Researcher: The target is a bacterial tetratricopeptide repeat-containing protein: MHERLQAALDALAQGDWQGAHDIAQDDPSPEGAWMHAHLHRLEGDEGNAAYWYRRAGRDPFPGTPEEEAAALREATGGGI

The starting antibody Fv, numbered sequentially along each chain, is: VH: QVQLVQSGAEVKKPGSSVKVSCKASGYSFSIFIISWVRQAPGQGLEWMGRIVPLYDTANYAQKFQGRVTITADKSTSTAYMELSSLRSEDTAVYYCARERRASRSGSYLDYWGQGTTVTVSS VL: QSVLTQPPSASGTPGQRVTISCSGSSSLMGRSSINWYQQLPGTAPKLLIYDNNKRARGVPDRFSGSKSGTSASLAISGLQSEDEADYYCAALDSSLLAWVFGGGIKLTVL

A model of the two together, with the target as the first chain:
């Protein structure tokens, strides 16, 4: 499960937003919902971002998009 | 109001390099991709490459691989395109454009800079 | 290597409807949404249509887009003299993460 979310982050780093979104959309975990919120934040869709933050059980991430990407990398197991 | 403002026209000798800037305003710079597109006189649009400022990663059209470098400075909200080993056929107008993306709408280039004319002649 | 193909020119008279075409491989057209860009003489390109058929902000509804099979079309109804421009179709090839532009069509309003 977290391996797929790591792949979503890798796709996003290459500018493949749609590839990252397809993975996150299919992941039912709180981390998947958080990734989904991040993706909508990046496209400027604040309404959808808010929805997916709620689905993740989180408030909107308080830091920059860069800080959120790093936090997602760690939460999905990339920080070992 | 989104705006992309490019640096001024340049005249270059063959074999030299040019670096064109594209300063963005009116949006969060790091979260949108910037593409570079050129147009030789009387010709169509030719994509050169793009940068993802959030990750500082770029990719290039095969034709320009090895001659083009695209960078971004998030602190100044500015993207750069540098083309080296210039030839007369590199004479063109160079555009930056912001790439918008969404799952329901695909990708598109919604705002364009005014263009920078680069003339390569001896 | 992905290619979008357009005829080099088209023409029409004021008030008429004109259709501008764009074609590509079944692979590219099946994976990618098509955009349309207008370039007036001496100016930067401007987005007209995205996601095959959605009008960009401020674009009049006399501009419409469609995609079917390996072909995409831009239709301009109620043709006006100010519509004389070059028109480009484009797509992001998701397999290469690279933009592809058609060769452009010069539309003349007679």
């Amino acid at each position: 499960m977290h391996e797929r979310l790591q792949a979503a982050l890798d796709a996003l780093a290459q500018g493949d937003w749609q590839g990252a979104h397809d993975i996150a959309q299919d992941d039912p975990s709180p981390e998947g919902a958080w990734m989904h919120a991040h993706l909508h934040r990046l496209e400027g869709d604040e309404g959808n971002a808010a929805y997916w933050y709620r689905r993740a059980g989180r408030d909107p991430f308080p830091g920059t998009p860069e800080e959120e990407a790093a936090a997602l990398r760690e939460a999905t197991g990339g920080g070992i | 109001q989104v705006q992309l403002v490019q640096s001024g026209a340049e005249v270059k000798k063959p074999g030299s390099s040019v670096k064109v800037s594209c300063k963005a305003s009116g949006y969060s710079f790091s979260i949108f991709i910037i593409s570079w597109v050129r147009q030789a006189p009387g010709q169509g649009l030719e994509w050169m490459g793009r940068i993802v400022p959030l990750y500082d990663t770029a990719n290039y059209a095969q034709k320009f691989q090895g001659r083009v470098t695209i960078t971004a400075d998030k602190s100044t909200s500015t993207a750069y395109m540098e083309l080296s080993s210039l030839r007369s056929e590199d004479t063109a107008v160079y555009y930056c454009a912001r790439e918008r993306r969404a799952s329901r709408s695909g990708s598109y280039l919604d705002y364009w800079g005014q263009g920078t004319t680069v003339t390569v002649s001896s | 290597q992905s290619v979008l193909t357009q005829p080099p020119s088209a023409s029409g008279t004021p008030g008429q409807r004109v259709t501008i075409s764009c074609s590509g491989s079944s692979s590219l057209m099946g994976r990618s949404s098509i955009n349309w860009y207008q370039q007036l003489p001496g100016t930067a390109p401007k987005l007209l249509i995205y996601d095959n058929n959605k009008r960009a902000r401020g674009v009049p509804d006399r501009f419409s887009g469609s995609k079917s099979g390996t072909s995409a079309s831009l239709a301009i109804s109620g043709l006006q003299s100010e519509d004389e421009a070059d028109y480009y179709c484009a797509a992001l090839d998701s397999s290469l993460l690279a933009w592809v532009f058609g060769g452009g069509i010069k539309l003349t309003v007679l």

Modeller: All structures and binding effects here are predictions, not experimental findings.

Researcher: Does VH S30T/T57I impair binding to the target?

Modeller: Yes, predicted binding is severely impaired. In the starting design, VH S30 in CDR-H1 hydrogen-bonds to target E66, and VH T57 in CDR-H2 to the backbone of target A13. Isoleucine lacks the hydroxyl for the latter bond, but the variant has no reliable pose, and neither change can be blamed alone. The starting design remains our template.

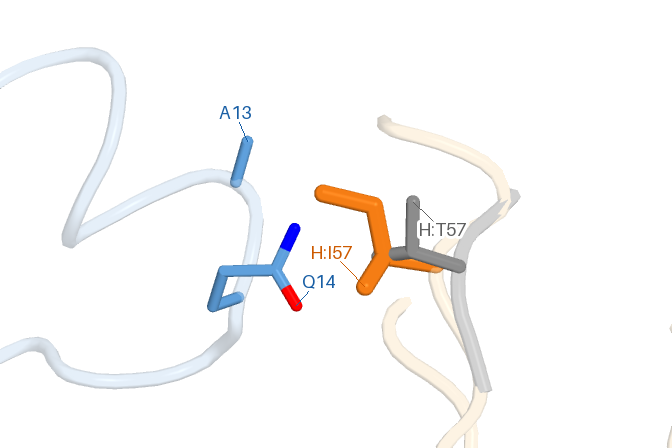
VH T57I is overlaid on the template's pose near target A13 and Q14, with the old side chain gray, the new one orange and target residues blue. Here and below, any dashes link polar atoms that lie close in one sampled model; the discussion ignores those that don't recur across predictions.

Researcher: Does VH V52A compromise binding relative to the template?

Modeller: Yes, it is predicted to compromise it badly. VH V52 in CDR-H2 only grazes target L12, A13, Q14 and G15, so direct contacts hardly explain why the variant cannot be placed confidently. Valine's bulk may support the shape of the loop.

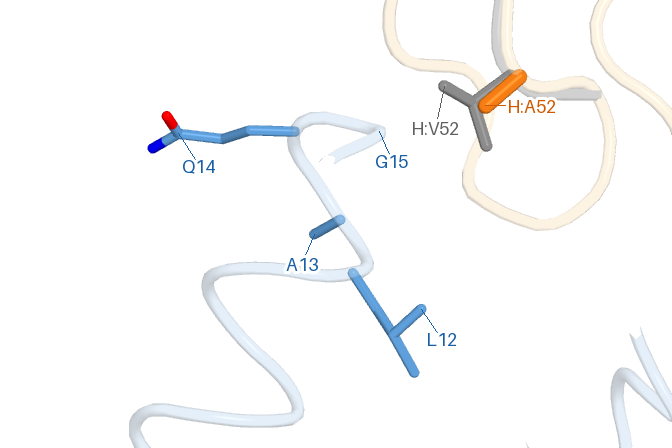
VH V52A is shown with target L12, A13, Q14 and G15.

Researcher: Is VH S103N with VL L97Y favourable or unfavourable for binding?

Modeller: Unfavourable, by prediction. VH S103 in CDR-H3 rests against target W17 and H21, and VL L97 in CDR-L3 against target Q14 and D16. Both replacements are larger and might crowd these sites, but their contacts are uncertain.

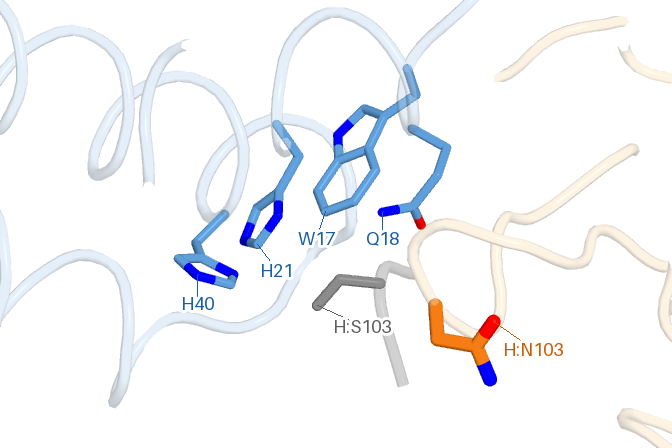
VH S103N is overlaid on the template's pose near target W17, Q18, H21 and H40.

Researcher: Does the VH R101W variant bind more tightly than the template?

Modeller: Yes, it is predicted to bind more tightly. Arginine at this CDR-H3 position touches target W17, whereas tryptophan also reaches target L12, G15 and L42, a largely nonpolar patch that plausibly suits its ring. VH A102 gains a backbone hydrogen bond with target Q18, while framework residue VH K74 loses contact with target E66. This variant becomes the template.

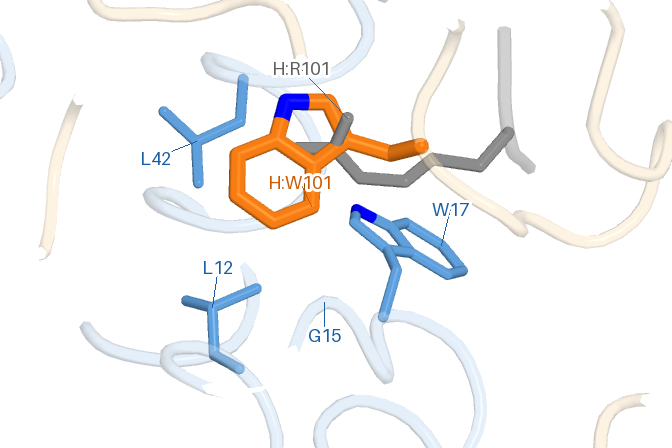
VH R101W is shown with target L12, G15, W17 and L42.

Researcher: Does VH I31M/S103F make the binder stick better?

Modeller: No, predicted binding stays roughly where it was. VH M31 in CDR-H1 lies against target L42 and P65, just as isoleucine does. VH F103 keeps contact with target W17 but replaces serine's current hydrogen bond to target E43 with packing. VH K74 regains target E66, and VH R50 loses its bond to the target G15 backbone. These trades may cancel, and neither change is kept.

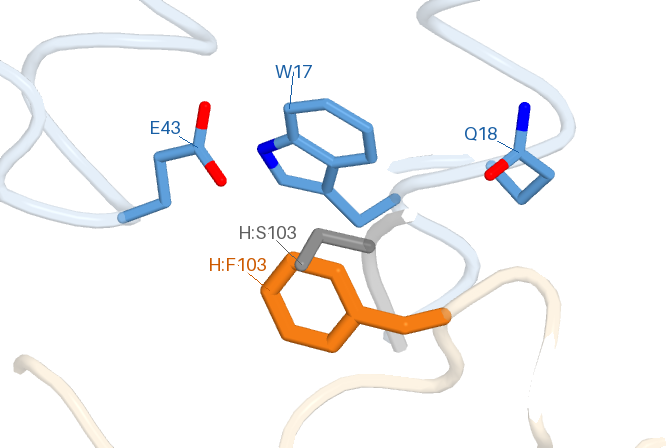
VH S103F is shown with target W17, Q18 and E43.

Researcher: Does VH T57I alone strengthen or weaken the complex?

Modeller: It weakens the modelled complex. Isoleucine sits against target A13 and Q14 but gives up threonine's hydrogen bond to the A13 backbone. That packing apparently cannot replace the polar contact, even with VH K74 touching target E66 again.

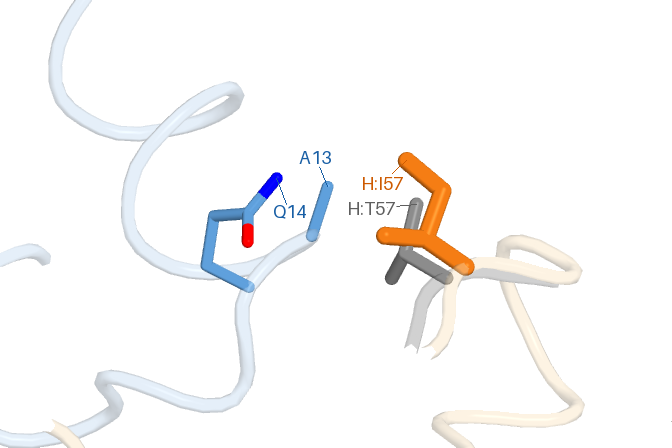
VH T57I is shown with target A13 and Q14.

Researcher: Does VH S30R/S103Y impair binding?

Modeller: Yes, predicted binding is greatly impaired. In the template, VH S30 hydrogen-bonds to target E66, while VH S103 bonds to target E43 and touches W17. Arginine could in principle pair with a glutamate, but no dependable pose emerges. One or both replacements may be too large for their sites.

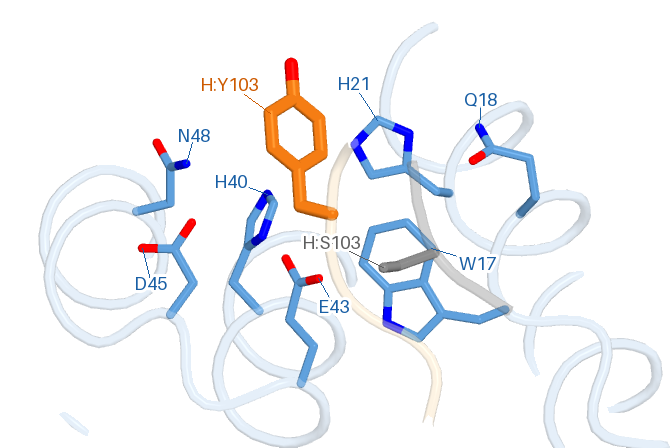
VH S103Y is overlaid on the template's pose near target W17, H21, H40 and E43.

Researcher: Does VH I33A with VL L97D compromise binding?

Modeller: Yes, severely, according to the prediction. VH I33 in CDR-H1 only brushes target G15, while VL L97 lies against target Q14 and D16. Aspartate may repel target D16, and alanine may leave its loop less supported. Without a trustworthy pose, both remain inferences.

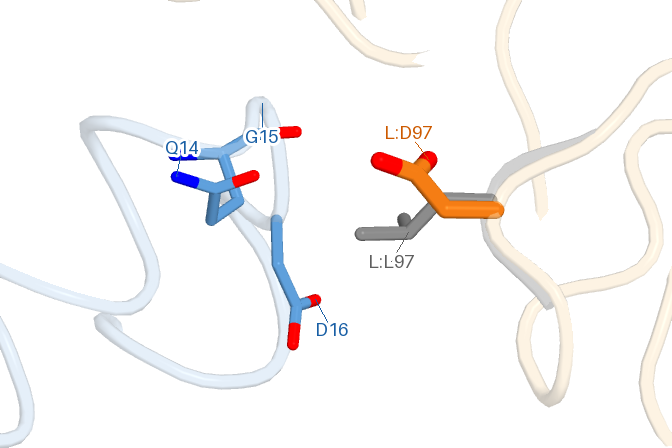
VL L97D is overlaid on the template's pose near target Q14, G15 and D16.

Researcher: State whether VH Y55R is favourable or unfavourable.

Modeller: Strongly unfavourable for predicted binding. VH Y55 in CDR-H2 covers target L12, A13 and A69 and hydrogen-bonds to target H38. The variant's placement is unresolved, but a flexible, charged side chain is probably a poor substitute for a ring on this nonpolar surface.

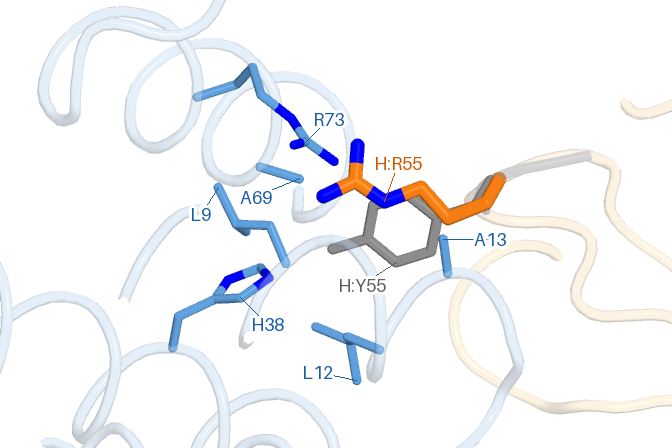
VH Y55R is shown with target L12, A13, H38 and A69.

Researcher: Does VH V52T/Y55D bind more tightly than the template?

Modeller: No, computed binding is far weaker, with no convincing pose. Aspartate removes the ring that covers target L12, A13 and A69 and, like arginine, puts a charge there. Threonine keeps valine's branched shape but adds polarity beside target L12 to G15, so it may also contribute.

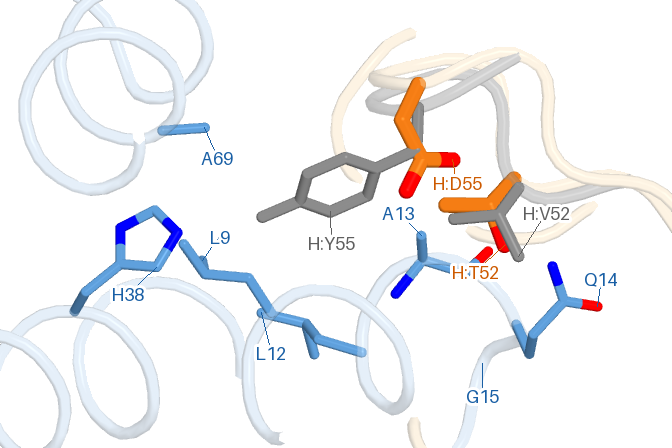
VH V52T/Y55D is overlaid on the template's pose near target L12, A13, G15, H38 and A69.

Researcher: Does VH S30K/L54K make the binder stick better?

Modeller: No, it makes predicted binding much worse. VH L54 in CDR-H2 nestles against target L42, P65 and E66, and VH S30 bonds to that same glutamate. The lysines offer complementary charge, yet the variant has no well-defined pose. Losing leucine's packing, serine's short hydrogen bond or both may outweigh any attraction.

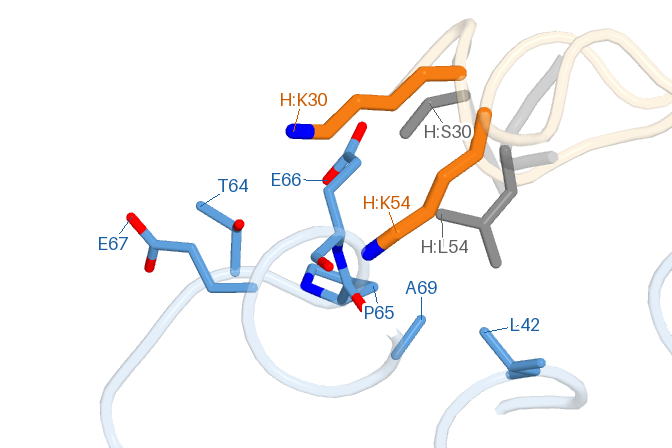
VH S30K/L54K is overlaid on the template's pose near target L42, P65 and E66.

Researcher: Does VL S94R/L97H strengthen or weaken the complex?

Modeller: It strengthens the modelled complex. In CDR-L3, VL S94 has no consistent target contact, whereas arginine reaches target D16 to form a salt bridge. VL H97 keeps leucine's contact with target Q14 but leaves D16. Elsewhere, VH N59 gains a hydrogen bond to target Q14, VH A102 gains a backbone bond with target G15, and VH K74 meets target E66, while VH R50 loses its bond to target G15. The salt bridge is a plausible contributor, but this comparison cannot divide the credit. Both changes join VH R101W in the template.

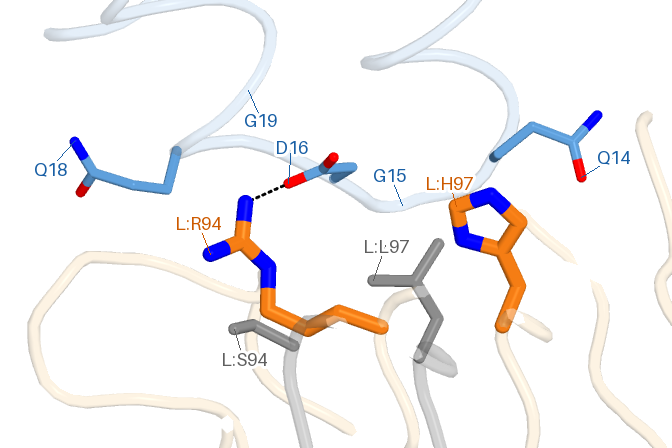
VL S94R/L97H is shown with target Q14, G15, D16 and Q18.

Researcher: Does VH W101N impair binding?

Modeller: No, it improves predicted binding. Tryptophan spans target L12, G15, W17 and L42, while asparagine touches G15 and hydrogen-bonds to its backbone. VH A102 now settles against target W17 and L42, and VH R100 bonds to the target E43 backbone. In exchange, VH A102 loses its backbone bonds with target G15 and Q18, and VH Y55 its bond to target H38.

Both tryptophan and asparagine engage target G15, unlike the original arginine, and the smaller residue may also let its neighbour take over the nonpolar patch. VH N101 goes into the template.

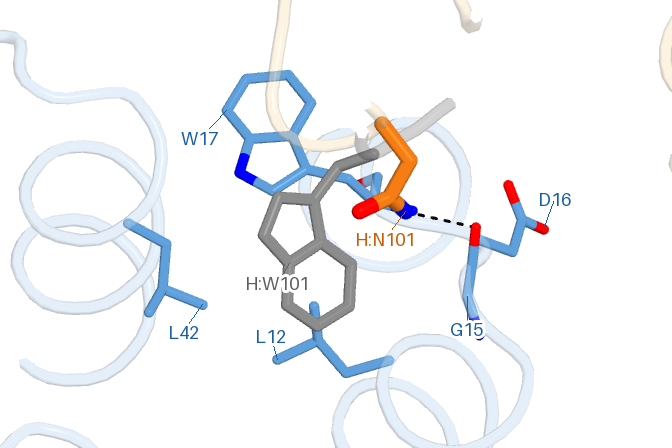
VH W101N is shown with target L12, G15, W17 and L42.

Researcher: Does VH I31F/R50S compromise binding relative to that template?

Modeller: Yes, the predicted loss is large. VH I31 fits against target L42 and P65, and VH R50 in CDR-H2 now bonds to the target Q14 backbone. Phenylalanine may be too bulky and rigid where flexible methionine appears tolerated, and serine is probably too short to keep arginine's bond. The pose is too uncertain to tell.

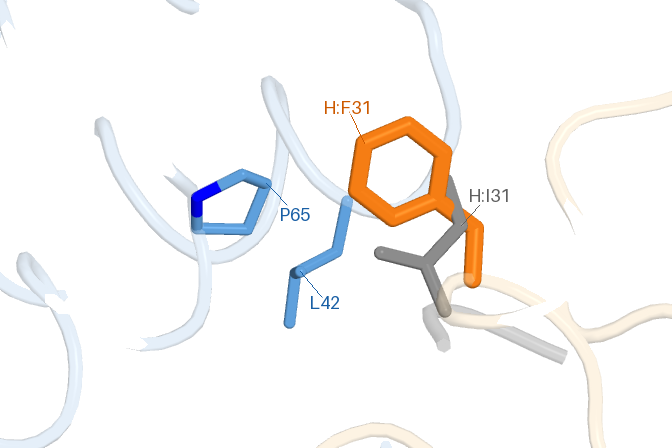
VH I31F is shown with target L42 and P65.

Researcher: Is VH R104P with VL H97N favourable or unfavourable?

Modeller: Very unfavourable, by prediction. VH R104 in CDR-H3 leans on target W17 and forms salt bridges with target E43 and D45, while proline keeps only the W17 contact. VL N97 trades histidine's packing against target Q14 for a bond to its backbone, and VH N59 loses its own bond to that residue. The lost charge pairing is a likely cause, though proline's rigidity and the VL change may also matter.

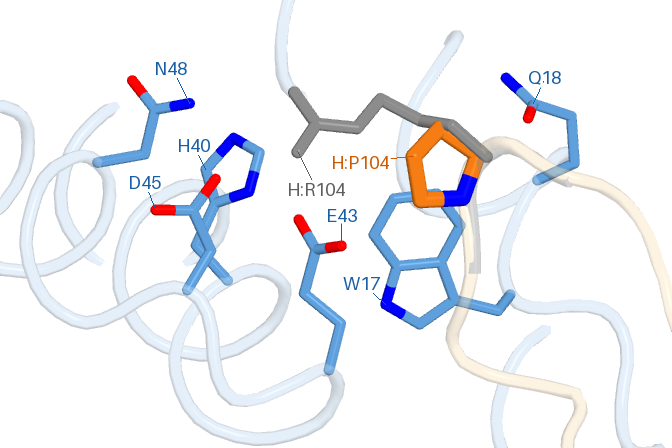
VH R104P is shown with target W17, E43 and D45.

Researcher: Does the VL H97L variant bind more tightly than the template?

Modeller: No, binding is expected to be weaker. Leucine touches target D16 as well as Q14, but VH N59 loses its bond to target Q14. VH N101 gives up its bond and packing at target G15 for contact with W17, while VH R50 takes over at G15. Since VL R94 is unchanged, histidine seems to contribute in its own right, perhaps by supporting the surrounding hydrogen bonds.

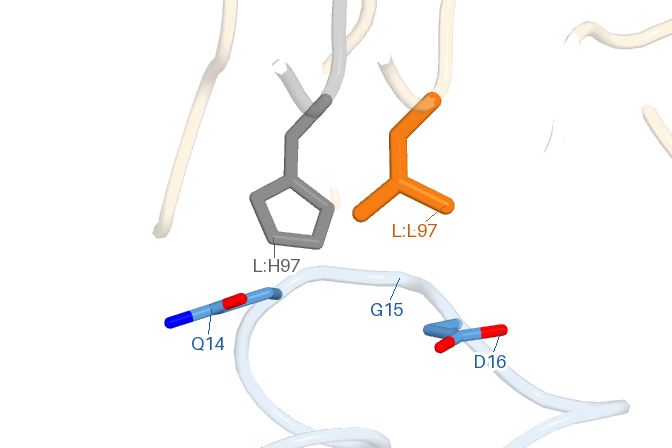
VL H97L is shown with target Q14, G15 and D16.

Researcher: Does VH A102S make the binder stick better?

Modeller: No, it makes computed binding worse. Alanine tucks against target W17 and L42, whereas serine only skims target W17 and E43. VH R104 loses contact with target W17, and VH N101 shifts its packing from target G15 to W17. VH S103 gains contact with target H21 and a backbone hydrogen bond to target E43, apparently too little compensation. A hydroxyl probably suits this nonpolar spot poorly.

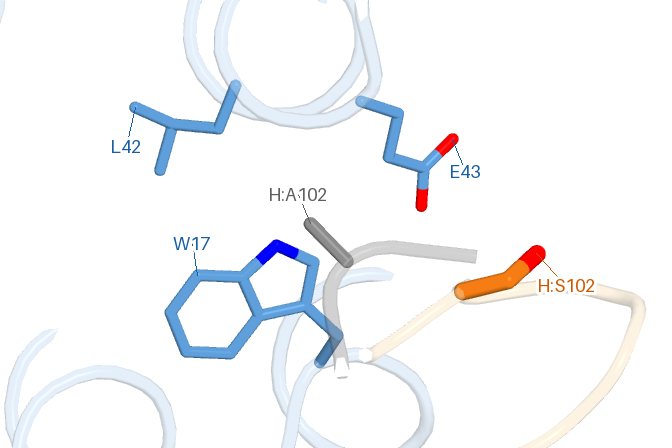
VH A102S is shown with target W17, L42 and E43.

Researcher: Does VH Y55I/N59H strengthen or weaken the complex?

Modeller: It weakens the predicted complex sharply, leaving no reliable pose. Isoleucine is nonpolar but may not cover target L12, A13 and A69 as tyrosine does, and histidine may not reproduce the bond from VH N59 in CDR-H2 to target Q14. Either could be responsible, and neither is kept.

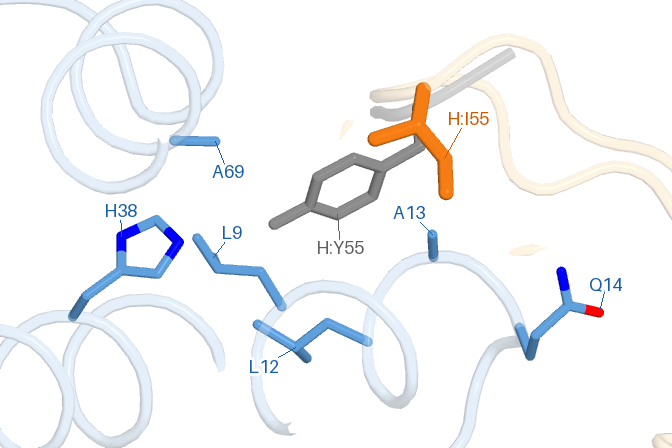
VH Y55I is overlaid on the template's pose near target L12, A13, H38 and A69.

Researcher: Which design ranks best overall?

Modeller: The one carrying VH R101N and VL S94R/L97H. Its predicted binding is far better than the starting design's, and its interface is modelled with moderate confidence. Its sequence is: VH: QVQLVQSGAEVKKPGSSVKVSCKASGYSFSIFIISWVRQAPGQGLEWMGRIVPLYDTANYAQKFQGRVTITADKSTSTAYMELSSLRSEDTAVYYCARERNASRSGSYLDYWGQGTTVTVSS VL: QSVLTQPPSASGTPGQRVTISCSGSSSLMGRSSINWYQQLPGTAPKLLIYDNNKRARGVPDRFSGSKSGTSASLAISGLQSEDEADYYCAALDRSLHAWVFGGGIKLTVL

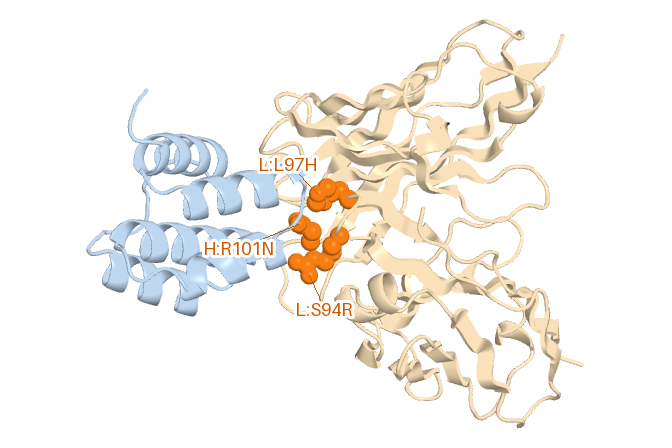
The final complex shows the target in pale blue and the binder in pale orange, with side chains that differ from the start as orange spheres.

Researcher: What does this target want from a binder?

Modeller: The predictions favour nonpolar packing bordered by well-placed polar groups. For packing, they favour an aromatic ring at VH Y55 over target L12, A13 and A69, aliphatic side chains at VH I31 and L54 against target L42 and P65, and small, nonpolar VH A102 against target W17 and L42.

For hydrogen bonds, they favour short polar side chains: VH S30 to target E66, VH N59 to target Q14, and VH T57 and N101 to the backbones of target A13 and G15. The longer VH R50 and R100 reach the backbones of target Q14 and E43. Positive charge appears to suit VH R104, facing target E43 and D45, and VL R94, facing target D16, while histidine is preferred to leucine at VL 97.

They argue against shrinking VH V52, putting charge at VH 55, removing the hydroxyl at VH 57 or adding one at VH 102. Less certainly, because the evidence comes from paired changes, they also disfavour long basic residues at VH 30 and 54, an acid at VL 97 and proline at VH 104.